The surface that the binder covered on this target, a DUF35 domain-containing protein from an unclassified Chloroflexota bacterium, was made up of β-strands, loops and short helical segments. The binder was a 77-residue helical minibinder.

Target sequence: MGTLHSLEHPVQAGVWHGSIPLEHRYTAGVAGERFLHGLKEGKIYGTRCAHCDYTYVPARMYCERCLAHLGEQAWLEIGLEGELRSFTEVHLDPSGQRLAKPRWVGLVRLGGASGVLMHNLEGVTPENARVGLAVKAVFRPAKERSGSINDIRHFAPA

Starting binder: GDDDSLSFRFDELFFDFVERLFTFLAKSSELLRYEVESFFDMFGRNLEEGKSEEDIEELIEDILEQMEIYFELFFGQ

Co-folded model of the target and the binder:
């Protein structure tokens, strides 16, 4: 039982205690596979819930707001340009060890999306970093792509 | 990776590792913390709304795909 008790339930009046009952085998998700395949082709796809008028990136199979299934009609190409909504300089790796070279990580709202996409930033400095900075996805060359979030190398000022 | 060819065995150790990763990210940035808290809020809200076990399993599958995608961002470099 991990540290879930340290993350307060949003109601704050109640605390969710215990583990999430996730005892089944994972199967590769259709939405995740299709989204990553799009990245291999240099494209960013999302899924739009028409009922909630909310567009998810990365693409999802279900709307988290109303649980509607987001089928074939929900898919759309989002585009590569957006704005920086938040950013931080990360000095530790996930194990808690200090990185030899810190990395900049940002939350980017792409123009066709409602939420944000998290990724590495390049070309952002203390001098130009600000909420609203225009940024664009920079892809690895097609021959180096493998169908991973890292097919986007980073976002950079546009 | 090629996620359509994989079957993952979810267990307590893997879940604890993912939880610690998100907790670490939340401590590193208030906005990343917000994303982690929104994830658990959505899960709790759906349980309170009496959603069926099948509906929740599908939502959990989406969440785990997103976690796997971002796991590659931090561990696949």
């Amino acid at each position: 039982m991990g540290t879930l008790h340290s993350l307060e339930h949003p109601v704050q009046a109640g605390v969710w205690h215990g583990s999430i009952p996730l005892e089944h085998r994972y199967t590769a998700g259709v939405a995740g596979e299709r989204f990553l395949h799009g990245l291999k082709e240099g494209k960013i796809y999302g899924t739009r819930c028409a009922h909630c008028d909310y567009t998810y990136v990365p693409a999802r199979m279900y709307c988290e707001r109303c649980l509607a299934h987001l089928g074939e009609q929900a898919w759309l190409e989002i585009g590569l340009e957006g704005e920086l909504r938040s950013f931080t300089e990360v000095h530790l790796d996930p194990s808690g060890q200090r990185l030899a070279k810190p990395r900049w990580v940002g939350l980017v709202r792409l123009g066709g999306a409602s939420g944000v996409l998290m990724h590495n930033l390049e070309g952002v400095t203390p001098e130009n970093a600000r909420v609203g900075l225009a940024v664009k996805a920079v892809f690895r060359p097609a021959k180096e792509r493998s169908g991973s979030i890292n097919d986007i190398r980073h976002f950079a000022p546009a | 990776g090629d996620d359509d060819s994989l079957s993952f065995r979810f267990d307590e150790l893997f879940f604890d590792f993912v939880e610690r990763l998100f907790t670490f990210l939340a401590k590193s940035s208030e906005l990343l913390r917000y994303e982690v808290e929104s994830f658990f809020d959505m899960f709790g809200r759906n349980l309170e709304e009496g959603k069926s076990e099948e509906d929740i399993e599908e939502l959990i599958e989406d969440i785990l795909e997103q976690m796997e995608i971002y796991f590659e961002l931090f561990f696949g470099q």

All structures and binding changes here were computed predictions, not experimental observations. Each variant carried substitutions in the binder and was compared with the parent sequence, meaning the best design up to that point.

## Variant 1

Leu64→Ile, in helix 3, performed about the same as the starting design in silico. Neither sequence could be placed reliably on the target, so there were no contacts to compare. The starting design remained the parent sequence.

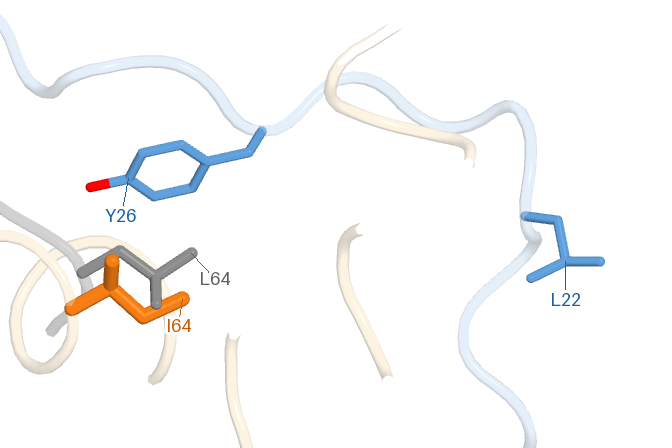
Leu64→Ile near target Leu22 and Tyr26, with the old side chain gray, the new one orange and target residues blue. In every panel, a dashed line is a polar contact in that particular model; the text follows the consensus of the predictions, so the two can differ.

## Variant 2

Leu31→Val, Lys51→Arg, Glu58→Leu and Leu64→Ile together outperformed the parent sequence in silico, and all were carried forward.

A defined binding mode now emerged. Val31 in helix 2 rested against target Leu107, Arg51 in a loop against target Leu67, and Leu58 in helix 3 against target Tyr62. Ile64 had no consistent partner. Leucine plausibly suited an aromatic neighbor better than charged glutamate had, though no single substitution could be credited.

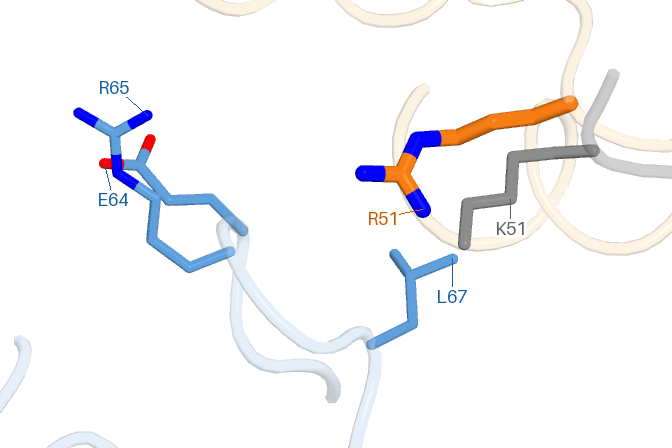
Lys51→Arg with target Glu64, Arg65 and Leu67.

## Variant 3

With Asp4→Ser, Phe15→Arg and Phe75→Gln, the design underperformed by a wide margin in silico and was dropped.

Asp4 had made no lasting contact, but Phe15 in helix 1 had lain against target Trp16, and Phe75 in helix 3 against target Pro94. The variant had no dependable placement, perhaps because polar side chains replaced rings that had covered nonpolar surface.

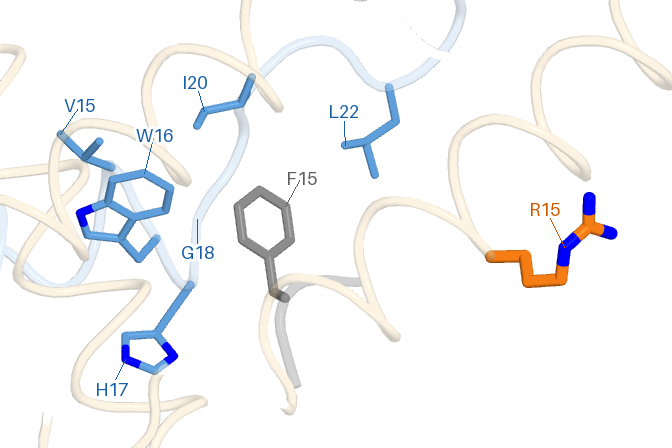
Phe15→Arg, overlaid on the parent's pose, near target Trp16, Ile20 and Leu22.

## Variant 4

Ser29→Arg, Glu57→Ala, Asp62→Glu and Leu73→Phe greatly underperformed the parent sequence in silico.

Ser29, in a loop, had hydrogen-bonded to target Thr88. In helix 3, Asp62 had bonded to the backbone of target Met61 and Tyr62, Leu73 had fitted against target Met118 and His119, and Glu57 had no regular partner. The binding mode became uncertain. Hydrogen bonds depend on exact reach, so lengthening residues 29 and 62 may have contributed.

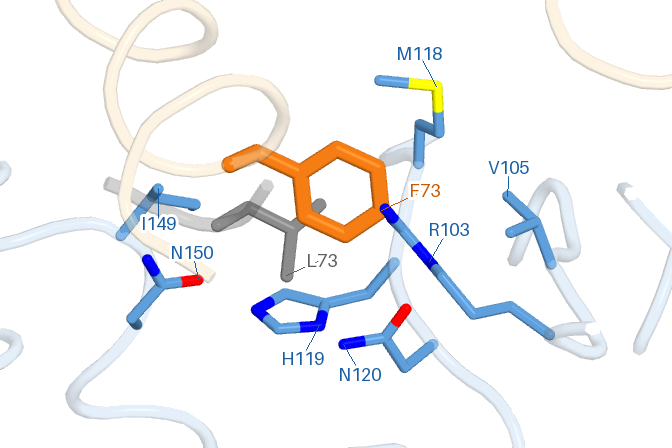
Leu73→Phe among target Val105, Met118 and His119.

## Variant 5

The combination of Phe15→Met, Phe40→Tyr and Leu73→Phe underperformed in silico, again leaving no reliable pose.

Phe40 in helix 2 had not engaged the target steadily, whereas the other substitutions altered the packing on target Trp16, Met118 and His119. Phenylalanine may have been too bulky at position 73, but it was never tested alone.

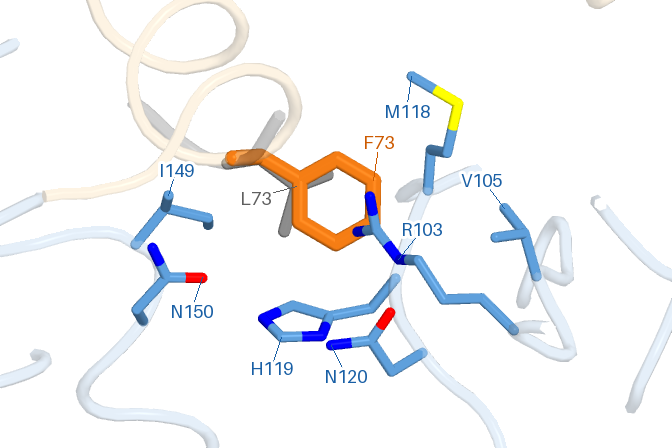
Leu73→Phe with target Arg103, Met118, His119 and Ile149.

## Variant 6

Phe43→Trp, Arg51→Tyr, Leu58→Trp and Gln66→Leu underperformed severely in silico.

Phe43 had lacked a steady contact, while Arg51 and Leu58 had met target Leu67 and Tyr62. Gln66 in helix 3 had hydrogen-bonded to target Arg60, which a leucine side chain cannot do. That loss, or crowding by the new rings, might explain why the variant found no clear position.

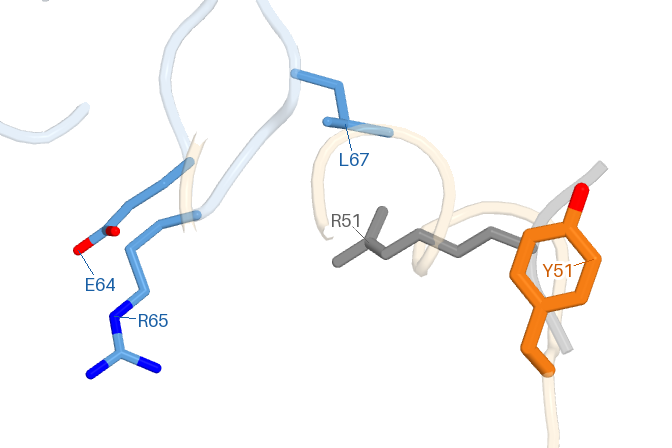
Arg51→Tyr, overlaid on the parent's pose, beside target Glu64, Arg65 and Leu67.

## Variant 7

A variant carrying Phe15→Ala, Val31→Ile, Glu35→Arg and Phe40→Gln also underperformed heavily in silico.

Its placement was unresolved. Alanine removed the ring that had met target Trp16, isoleucine added bulk beside target Leu107, and arginine reversed the charge of a helix 2 residue lying on target Met118. Phe40, with no stable target contact, may have supported the binder's own fold.

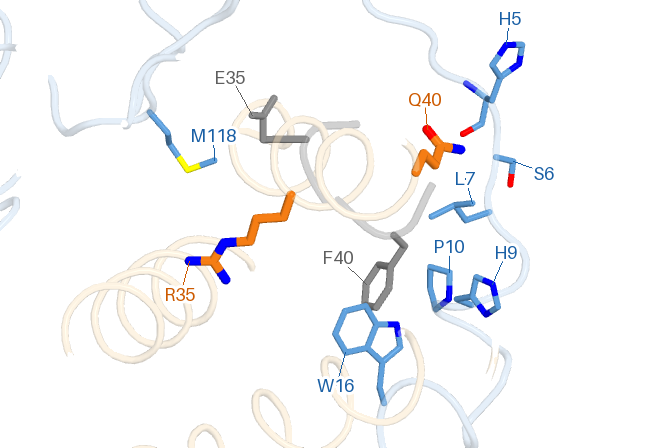
Glu35→Arg and Phe40→Gln, overlaid on the parent's pose, with target Leu7, Trp16 and Met118.

## Variant 8

Met42→Glu, Glu61→Met and Phe74→Gln markedly underperformed the parent sequence in silico, and the pose became unreliable.

Met42 in helix 2 had touched target Glu64, so glutamate there risked charge repulsion. Glu61 had lain against target His24 and Ala28. Phe74, near the end of helix 3, had covered target Arg103, Val105 and Met118, a largely nonpolar patch that glutamine probably suited less well.

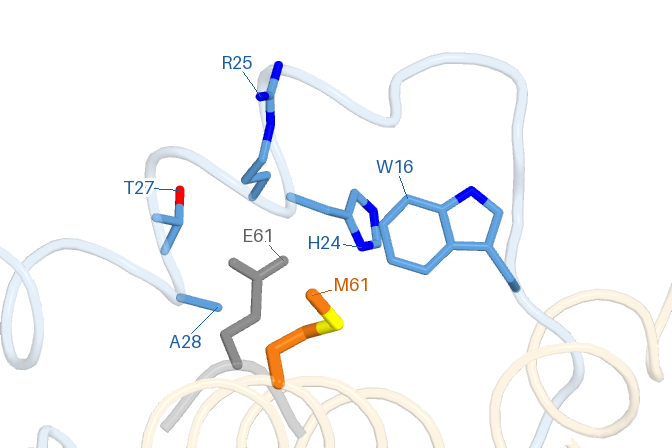
Glu61→Met near target His24, Arg25 and Ala28.

## Variant 9

Phe74→Tyr on its own underperformed in silico.

A single added hydroxyl left the binder without a trustworthy pose. The site formed by target Arg103, Val105 and Met118 may have lacked room for that group, or a partner to repay the cost of burying it. A preference for a nonpolar ring would also fit the glutamine result.

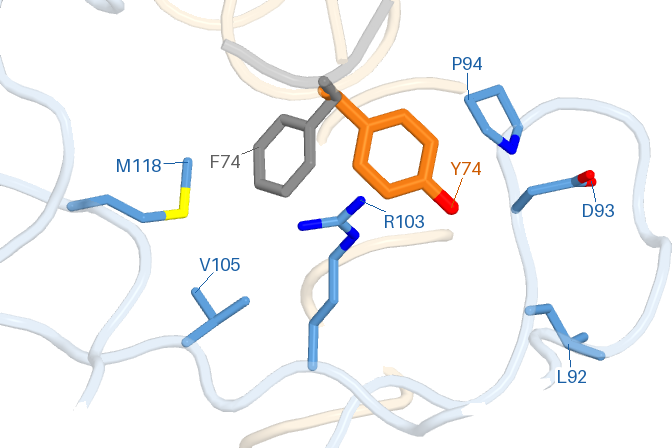
Phe74→Tyr with target Pro94, Arg103, Val105 and Met118.

## Variant 10

Tested alone, Arg51→Tyr underperformed the parent sequence in silico.

Tyrosine still met target Leu67, but the binder shifted, and its Ser29 and Leu32 lost their hydrogen bond and packing, respectively, with target Thr88. The rigid ring seemed to keep the local contact at the expense of distant ones, so arginine stayed.

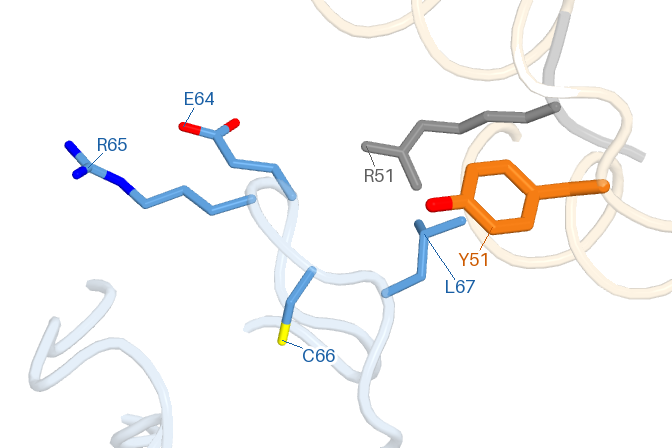
Arg51→Tyr beside target Glu64, Arg65, Cys66 and Leu67.

## Variant 11

Asp55→Glu, in helix 3, outperformed by a large margin in silico and gave the new parent sequence.

Both side chains touched target Leu67, but the pose moved. Binder Phe39 gained packing on target Arg60, and Gln66 traded its hydrogen bond to that arginine for packing on target Pro58. Binder Tyr70 lost its contacts with target Leu117 and Met118. The extra methylene may have eased the fit against leucine, although these mixed changes did not explain the size of the gain.

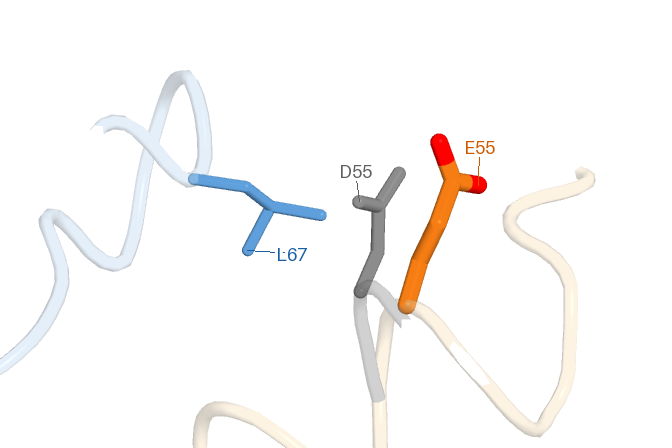
Asp55→Glu beside target Leu67, with the earlier binder overlaid on the variant's pose.

## Variant 12

Asp2→Phe, Asp16→Gly and Val31→Ala strongly underperformed the updated parent sequence in silico.

Positions 2 and 16 had no steady target contact before or after. Val31 had only grazed target Ser86 and Leu107, and alanine grazed just the serine. The shifted binder made new contacts, including Phe24 with target Val90, but its Glu35 left target Met118 and its Glu72 lost a hydrogen bond to target Ser148. Glycine may also have destabilized helix 1.

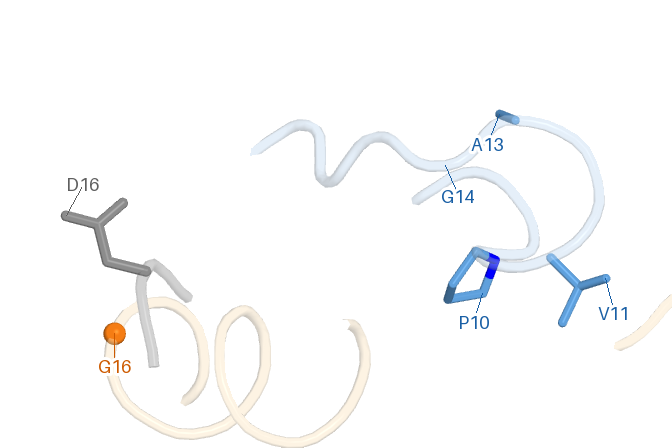
Asp16→Gly near target Pro10, Val11, Ala13 and Gly14.

## Variant 13

Asp16→His, Leu58→Met and Phe71→His underperformed substantially in silico.

Like the residues they replaced, the histidines had no regular target partner, and Met58 stayed on target Tyr62. As the pose moved, binder Gln66 and Tyr70 recovered their earlier contacts, while Glu35 and Phe39 came away from target Met118 and Arg60. Recovering hydrogen bonds was evidently not enough to improve predicted binding.

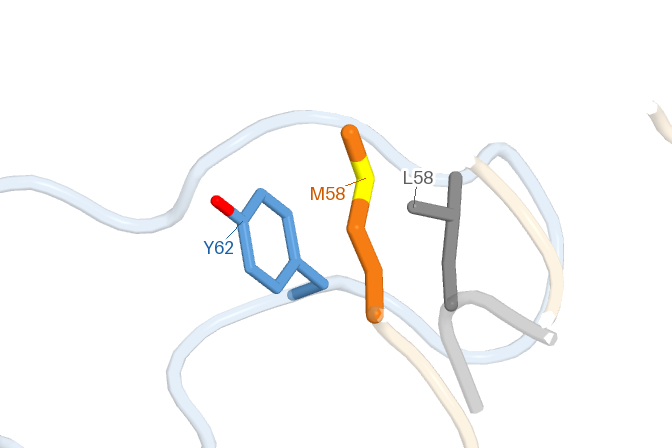
Leu58→Met beside target Tyr62.

## Variant 14

Glu72→Gln, in helix 3, outperformed the parent sequence in silico and was kept.

Glutamate had hydrogen-bonded to target Ser148 and leaned on target Ile149. In the adjusted pose, glutamine retained only the backbone hydrogen bond to target Asn150. The contacts therefore did not explain the gain, though a neutral amide may have cost less to shield from water.

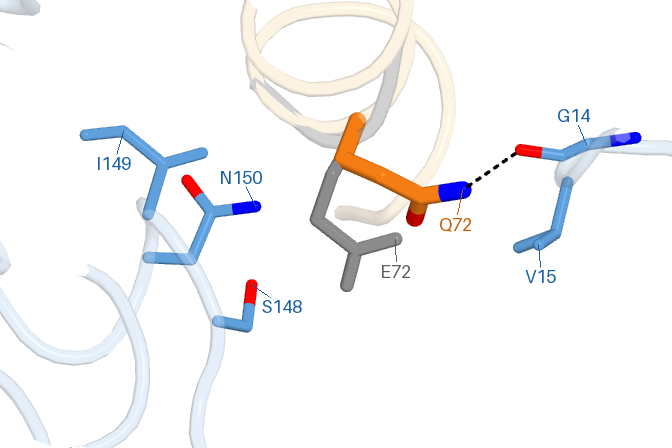
Glu72→Gln with target Ser148, Ile149 and Asn150.

## Variant 15

Leu13→Glu, in helix 1, underperformed sharply in silico and was set aside.

Leucine had made no consistent contact, and glutamate only brushed target Ser19. The binder moved, bringing its Phe15 onto target Leu4 and its Glu65 onto target Gly29. These additions offered no clear reason for the decline.

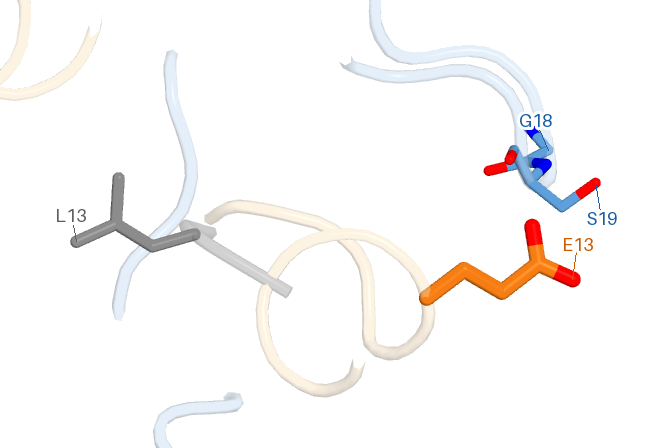
Leu13→Glu near target Gly18 and Ser19, with the earlier binder overlaid on the variant's pose.

## Variant 16

Leu13→Glu, now joined by Phe14→Asp and Tyr34→Val, outperformed the parent sequence in silico, and all were retained.

None of the original residues had touched the target steadily, and of the new ones only Asp14 made a glancing contact, with target Arg25. The pose shifted, and binder Glu65 packed against target Gly29 and hydrogen-bonded to its backbone. Since Leu13→Glu alone had lost ground, the gain appeared to depend on one or both companion substitutions, perhaps through repositioning of the binder.

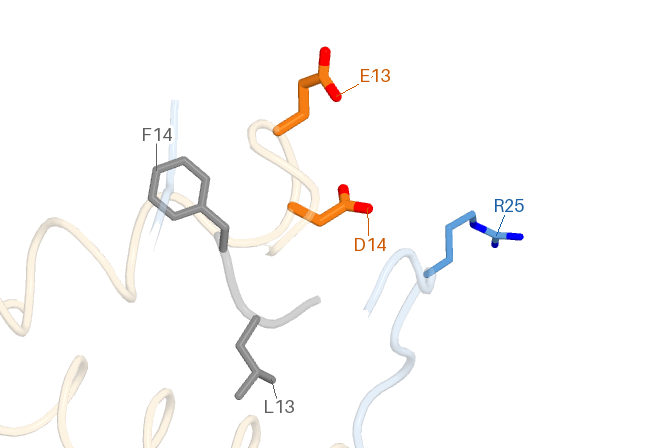
Phe14→Asp and Leu13→Glu with target Arg25, the earlier binder overlaid on the variant's pose.

## What the predictions favored

Variant 16 was the best design overall. It far outperformed the starting design in silico and had a confidently modelled interface.

Final binder: GDDDSLSFRFDEEDFDFVERLFTFLAKSSEVLRVEVESFFDMFGRNLEEGRSEEEIELLIEDIIEQMEIYFQLFFGQ

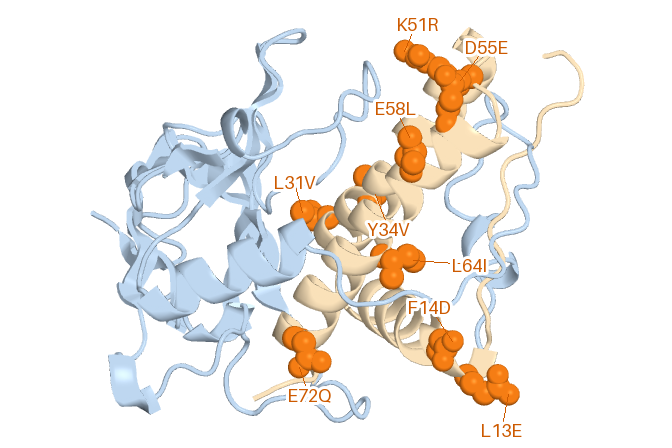
The final complex, with the target pale blue, the binder pale orange and side chains that differ from the start as orange spheres.

Helix 3 carried much of the modelled interface. The predictions favored nonpolar side chains where it crossed the target's strands and nearby loops: Leu73 on target Met118 and His119, Phe74 on target Arg103, Val105 and Met118, and Phe75 on target Pro94. Further back along the helix, Ile69 met target Phe35 and Leu36, while Leu58 and Leu59 covered target Tyr62. From the other helices, Phe15 rested on target Tyr26 and Leu32 on target Val105 and Met118.

Among polar residues, the best design kept short Ser29 for target Thr88 and Asp62 for the backbone of target Met61 and Tyr62, with Arg45 forming a salt bridge to target Glu64. Single substitutions gave the firmest evidence, favoring the long, flexible Arg51 and Glu55 beside target Leu67, and neutral glutamine at position 72.

The predictions disfavored tyrosine at binder positions 51 and 74, and glutamate at 13 by itself. Less certainly, because they came in combinations, they argued against replacing Phe15 or Phe75, enlarging Ser29, Asp62 or Leu73, and placing a negative charge at position 42, opposite target Glu64.